# Mutations in a minibinder against a PTS EIIB type-4 domain-containing protein

The target is a PTS EIIB type-4 domain-containing protein.

Target sequence: MSVKMVRIDDRLIHGQIVAAWAKSLSIKRIWIVDDVVSKDVFITNVMKMVAPPDTELVITGTDQILKLVKEYDESDKNTLILVKYPMVAKQLFDAGLQHRELNVGGMGANAERKKLFKNISASEEEKKTLKEMQESGVKVYFQVTPNDRQTMYEEGKTC

Starting binder sequence: MTEKEREEKILLMLQKFFLRKLREGDPNSPESKRFEAQFIKDMKEELGKISGKNFRKLKKEAFKSFKYFGHMKVFEKIFGNQ

Computed backbone of the complex, before any changes:
């Protein structure tokens, strides 16, 4: 399977952290799925310049999920999928993505979110979405960098 | 320099700011703080030379970028008196 990681990170391409994951997993394609970002030329141009060298950057809206999940699952090119929100990750898994793990790397605090694990926060609705993915057989875990310990998401235990 | 050219310069300065912030390792280093201070100073200088209409347009565009990439305190220091 060519998809090596699905990661939630509210900053999507976070320079050193994404470069570390790309190196650790021998990533050759980064697929960003975001309906706002995919339509913003300024943001997209900045992201193209930050992407690790020798890495294909693909930025799409959620309307491409069904097509690209199938294409990338059958590809030989190691792929990292980046999303900002649990709901977008759920759409990827609902579309039949063969990789059944979700890295929760970055979800910053805001008015609707409460602490979930260290510097990671989620709203009640986002926690429900994470639980739904977990119940559907997705391994949901926290790991910010490749050198961090992996910690499994357990609803009610870390909050 | 035309107002259009100044607007293009400002957008390039924003792009370079976000590239630096996304690539930097320690946001609290003296180097990072000096970069931010100089960027704020330079942005205020360039923005002071554009019309009020174009200032408001650039503020709206910058807000979206700062909201997305973070660093809202920098945005507020540049645009907060407008």
């Amino acid at each position: 399977m060519s998809v090596k990681m699905v990661r939630i990170d509210d900053r999507l391409i976070h320079g050193q952290i994404v470069a570390a994951w790309a190196k650790s997993l021998s990533i050759k394609r980064i697929w960003i799925v975001d309906d706002v970002v995919s339509k913003d030329v300024f943001i997209t141009n900045v992201m193209k310049m930050v992407a690790p060298p020798d890495t294909e950057l693909v930025i799409t809206g959620t309307d491409q999920i069904l097509k690209l999940v199938k294409e990338y699952d059958e590809s030989d090119k190691n792929t990292l999928i980046l999303v900002k929100y649990p709901m977008v990750a759920k759409q990827l898994f609902d579309a039949g993505l063969q990789h059944r793990e979700l890295n929760v790397g970055g979800m910053g605090a805001n008015a609707e979110r409460k602490k979930l694990f260290k510097n990671i926060s989620a709203s009640e609705e986002e926690k429900k979405t994470l639980k739904e993915m977990q119940e559907s057989g997705v391994k949901v875990y926290f790991q910010v960098t490749p050198n961090d310990r992996q910690t499994m998401y357990e609803e009610g235990k870390t909050c | 320099m035309t107002e259009k050219e100044r607007e293009e310069k400002i957008l390039l300065m924003l792009q370079k700011f976000f590239l630096r912030k996304l690539r930097e390792g320690d946001p609290n280093s003296p180097e990072s703080k000096r970069f931010e201070a100089q960027f704020i100073k330079d942005m205020k200088e360039e923005l002071g030379k554009i019309s009020g209409k174009n200032f408001r347009k650039l503020k709206k565009e910058a807000f979206k970028s700062f909201k997305y990439f973070g660093h809202m305190k920098v945005f507020e220091k540049i645009f907060g008196n407008q």

All structures and binding outcomes here come from computation, and none has been measured.

## Q15W

What happens when Q15, in the binder's first helix, becomes tryptophan?

Predicted affinity is lower. The glutamine lies against the target's helical residues F42 and M49, whereas the tryptophan mutant cannot be placed on the target with confidence. The rigid ring system may be too bulky here. The starting design remains the parent sequence, on which the next mutant is built.

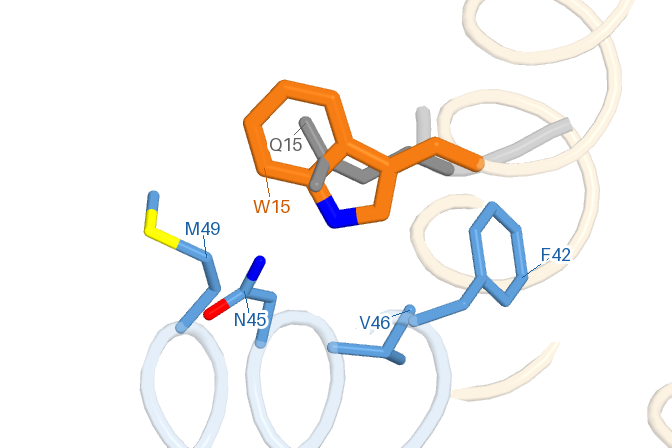
Q15W is shown with target F42, N45, V46 and M49, with the old side chain in gray, the new one in orange and target residues in blue. Dashes in these pictures mark polar contacts in a single prediction; the description keeps to bonds found in a majority of the models.

## L11I

Does it matter whether binder position 11 holds leucine or isoleucine?

L11I leaves the modelled interaction about as strong as before. In the first helix, L11 only grazes target F42, and isoleucine rests against it more fully, but to no evident benefit. Leucine stays.

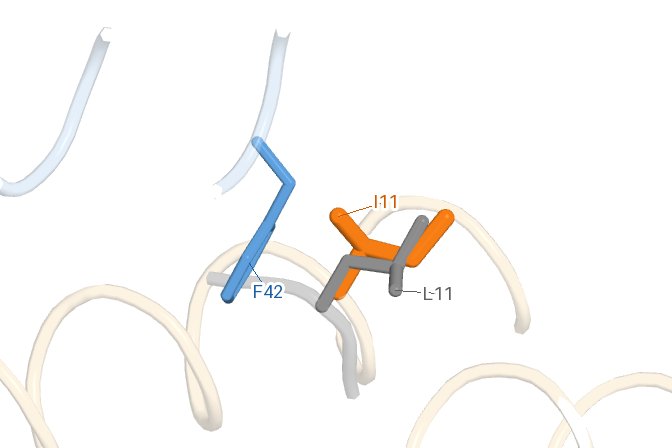
L11I is shown beside target F42.

## S65Y

How does the binder fare with tyrosine in place of S65, in its third helix?

The modelled interaction gets stronger, and S65Y enters the parent sequence. Serine touches target F42, while tyrosine reaches both F42 and I43, probably covering more of this hydrophobic surface. Elsewhere, binder F69 gains contact with target F42, binder L19 shifts from target V46 to V50, and binder Y68 loses target L12.

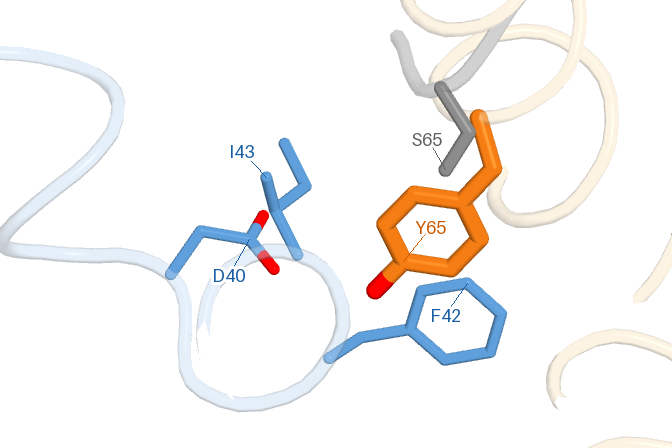
S65Y appears with target D40, F42 and I43.

## L22Y

What does tyrosine do in place of L22, in the binder's first helix?

It lowers predicted affinity, so L22 is retained. Leucine sits against target V50. Tyrosine keeps that contact, adds target G15 and forms a hydrogen bond to the V50 backbone. These added contacts do not explain the decline, though fitting a larger, more polar group here may carry a cost.

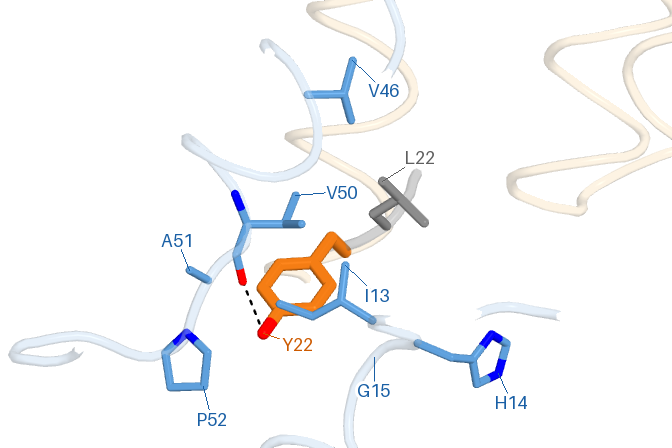
L22Y is drawn among target residues including G15, V46 and V50.

## R23M

What follows from exchanging the neighbouring binder residue, R23, for methionine?

Predicted affinity is higher, and R23M is carried forward. Arginine's hydrogen bond to the backbone of target M49 gives way to nonpolar contact with target V50, which plausibly suits an uncharged partner. In the binder's third helix, Y65 also now touches target D40 and hydrogen-bonds to it.

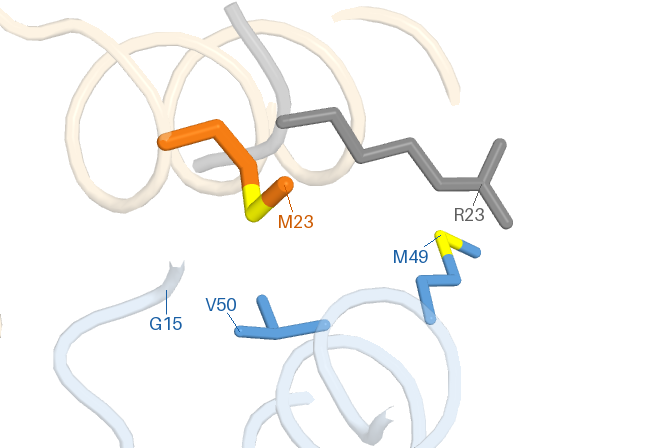
R23M is shown with target G15, M49 and V50.

## Y68R

How does the interface respond to arginine in place of Y68, in the binder's third helix?

The modelled interaction gets much weaker. Tyrosine rests on target V37 and I43, and no reliable bound arrangement emerges for the mutant. A likely reason is that Y68R both removes an aromatic ring and brings a charge to hydrophobic side chains. The parent sequence keeps Y68.

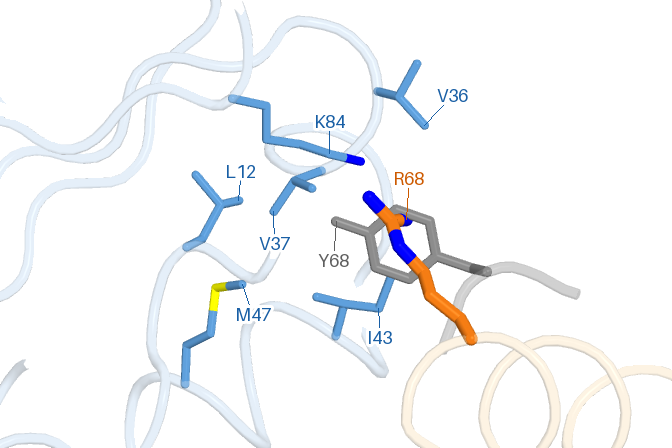
Y68R appears with target residues including L12, V37, I43 and K84.

## Y68M

And if binder Y68 becomes methionine?

Predicted affinity is lower than for the parent sequence, and Y68M is set aside. Methionine preserves the contacts with target V37 and I43 and adds target L12. However, binder Y65 loses its contact and hydrogen bond with target D40, and binder Q15 loses a hydrogen bond to the target's F42 backbone. The ring at position 68 may help seat the binder in a way a flexible chain cannot.

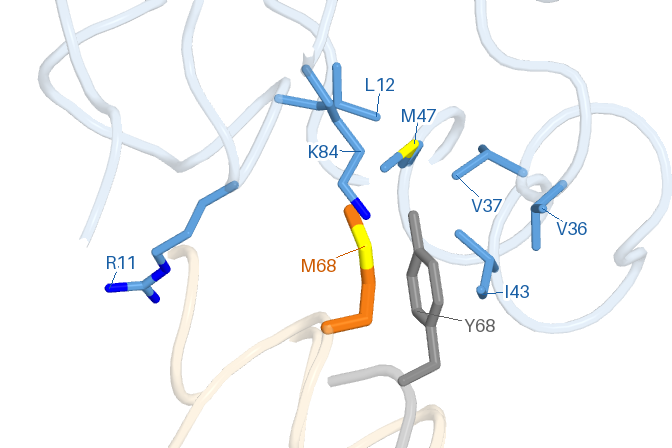
Y68M is drawn with target residues including L12, V37 and I43.

## G25L

What is the effect of putting leucine at G25, in a binder loop?

Predicted affinity hardly moves. Glycine only brushes target Q16, while leucine lies against it. A nonpolar side chain may have little to gain from this polar partner, and G25 stays.

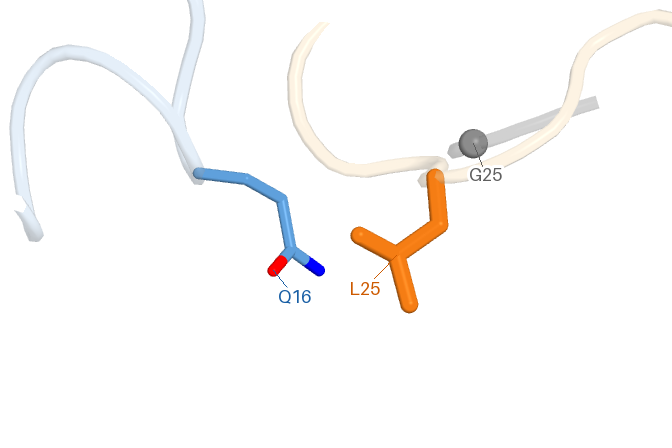
G25L is shown next to target Q16.

## Q15Y

How does tyrosine compare with glutamine at binder position 15?

With Q15Y the modelled interaction gets weaker, so glutamine remains. Tyrosine still meets target F42 and V46 and adds N45, but lacks glutamine's hydrogen bond to the F42 backbone. Binder L19 also loses target V50, and binder Y65 loses its hold on target D40. Together with Q15W, this suggests that a bulky ring here disturbs the surrounding fit.

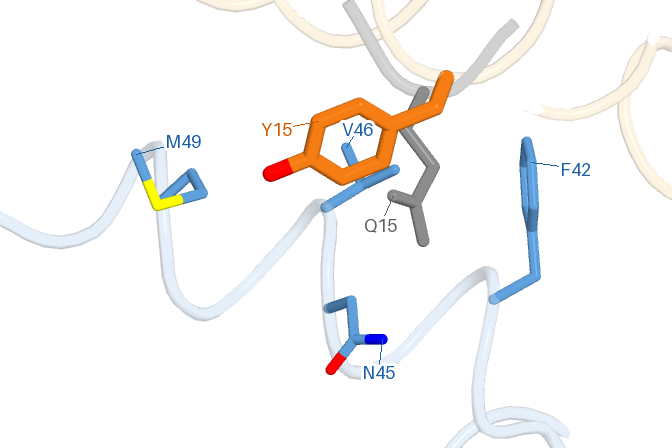
Q15Y appears with target F42, N45, V46 and M49.

## L14M

What comes of changing L14, in the binder's first helix, to methionine?

This mutant has higher predicted affinity and becomes the parent sequence. Both side chains lie against target F42, and the only other change is that binder F69 loses contact with that same residue. The contacts do not account for the gain, although unbranched methionine might adapt better to the ring.

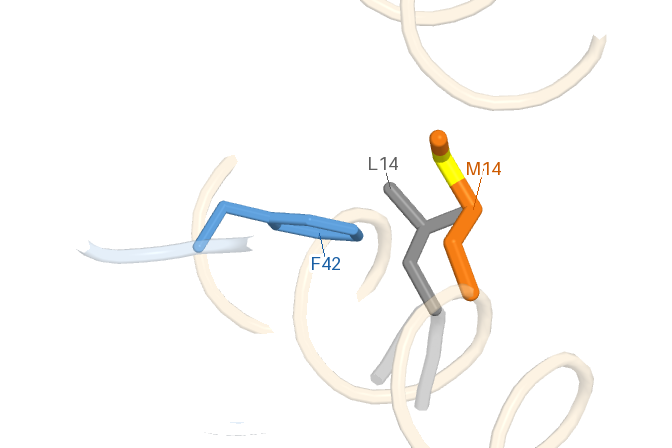
L14M is shown beside target F42.

## Y68I

What does isoleucine do in place of binder Y68?

It weakens the modelled interaction and is not kept. In the current parent sequence, tyrosine spans target V37, I43 and K84, whereas the shorter isoleucine reaches only I43. Binder Q15 loses its hydrogen bond to the target's F42 backbone, and binder L19 parts from target V50. As with methionine, hydrophobic character alone seems unable to replace tyrosine's shape.

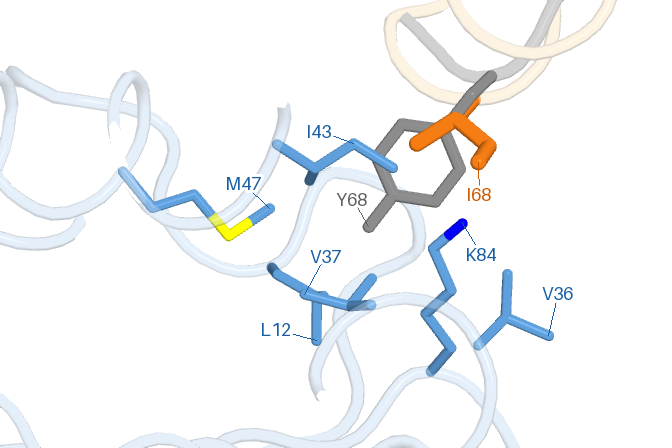
Y68I is drawn among target residues including V37, I43 and K84.

## L11I with M14, M23 and Y65

How does L11I behave now that the binder carries L14M, R23M and S65Y?

Predicted affinity is again essentially unchanged, and L11 stays. Either side chain now rests on target F42, which appears indifferent to where the branch falls. Binder M23 picks up target G15, while binder Y68 lets go of target K84.

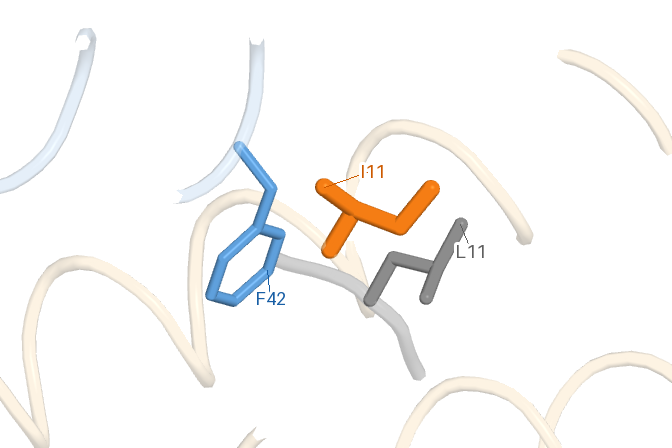
L11I appears with target F42.

## L19A

What happens when L19, in the binder's first helix, is shortened to alanine?

Predicted affinity is much higher, and L19A joins the parent sequence. Leucine touches target M49 and V50, and alanine only M49. Its neighbours engage more, however: binder Q15 gains target N45 and M49, and binder K16 also reaches M49. The small side chain may let the first helix settle closer to the target's helix. The gain comes even though Q15 loses its hydrogen bond to the target's F42 backbone and binder Y68 loses target V37 and K84.

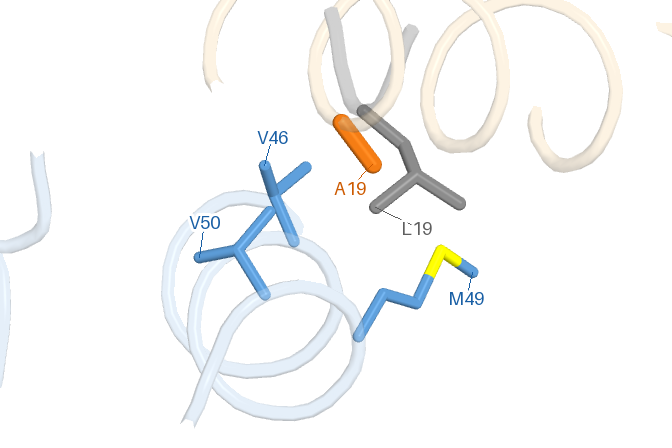
L19A is shown with target V46, M49 and V50.

## Q15R

How does arginine fare in place of binder Q15?

The modelled interaction holds about level, and Q15 is retained. Arginine keeps the contacts with target F42, V46 and M49 but not N45, and binder K16 loses target M49. Like glutamine, arginine has a slender, flexible stem, which may fit where the aromatic rings do not.

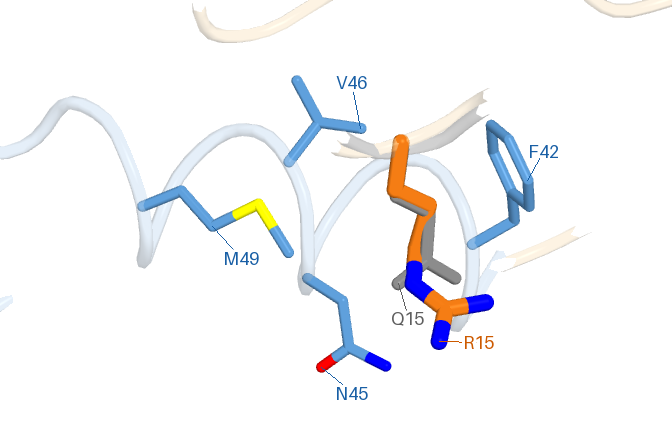
Q15R is drawn with target F42, N45, V46 and M49.

## L12Q

What if L12, in the binder's first helix, becomes a polar glutamine?

There is little difference in predicted affinity, so the parent sequence stands. Leucine only skims target M49, and glutamine has no consistent target partner, suggesting that the position is peripheral. Binder Q15 loses target N45 at no apparent cost.

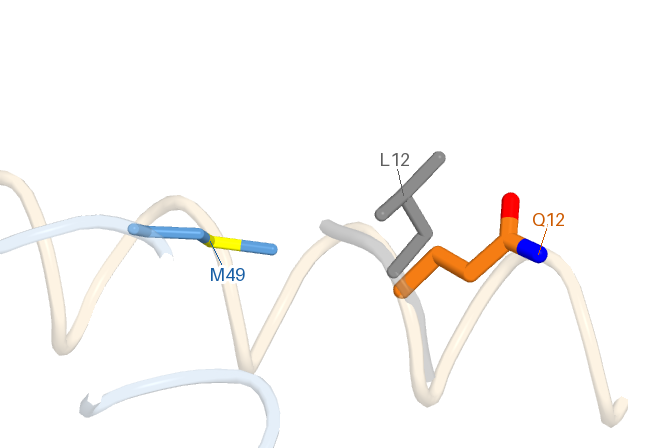
L12Q is shown with target M49.

## K16V

What does replacing binder K16 with valine do?

It leaves predicted affinity about where it is, and K16 stays. Both side chains reach from the first helix to target M49, so lysine's charge seems unnecessary for that contact. The mutant also gains a hydrogen bond from the backbone of binder K21 to target R11, without a clear benefit.

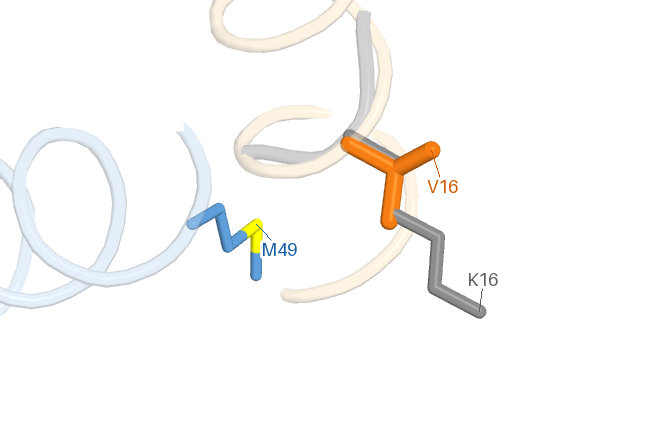
K16V appears beside target M49.

## G25Y

How does the binder respond to tyrosine at loop residue G25?

The modelled interaction is about equally strong, and G25Y is not adopted. Where glycine scarcely meets target Q16, tyrosine lies against it and hydrogen-bonds to it, and the backbone of binder K21 bonds to target R11. Such polar contacts may do little more than replace bonds to water.

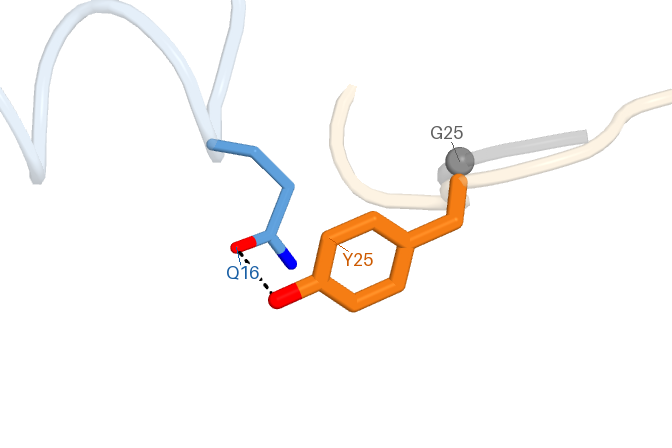
G25Y is shown next to target Q16.

## What this target wants from a binder

The best design overall carries L14M, L19A, R23M and S65Y. Its predicted affinity is much higher than that of the starting design, and its interface is modelled with confidence.

Final binder sequence: MTEKEREEKILLMMQKFFARKLMEGDPNSPESKRFEAQFIKDMKEELGKISGKNFRKLKKEAFKYFKYFGHMKVFEKIFGNQ

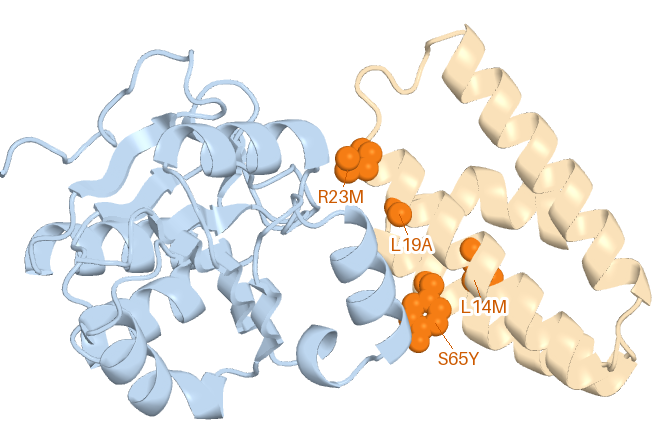
The whole final complex is shown with the target in pale blue, the binder in pale orange and the side chains that differ from the start as orange spheres.

The predictions favor covering the target's hydrophobic helical face, formed by F42, I43, V46, M49 and V50, with the binder's first and third helices. Target F42 is the hub, surrounded by binder L11, M14, Q15, F18, Y65 and F69. Beside it, target D40 takes a hydrogen bond from binder Y65 and forms a salt bridge with binder K64.

In the binder's third helix, the predictions favor tyrosine at both 65 and 68, against target I43. In the first, they favor methionine at 14, a flexible glutamine or arginine at 15, a small alanine at 19 facing target M49, and nonpolar L22 and M23 against target V50.

They disfavor bulky aromatics at binder position 15, tyrosine at 22, and all the tested replacements for Y68, especially arginine. The mutations tried at 11, 12, 16 and 25 make little difference. Extra contacts alone are a poor guide on this surface, where predicted affinity appears to depend more on how each side chain lets its neighbours fit.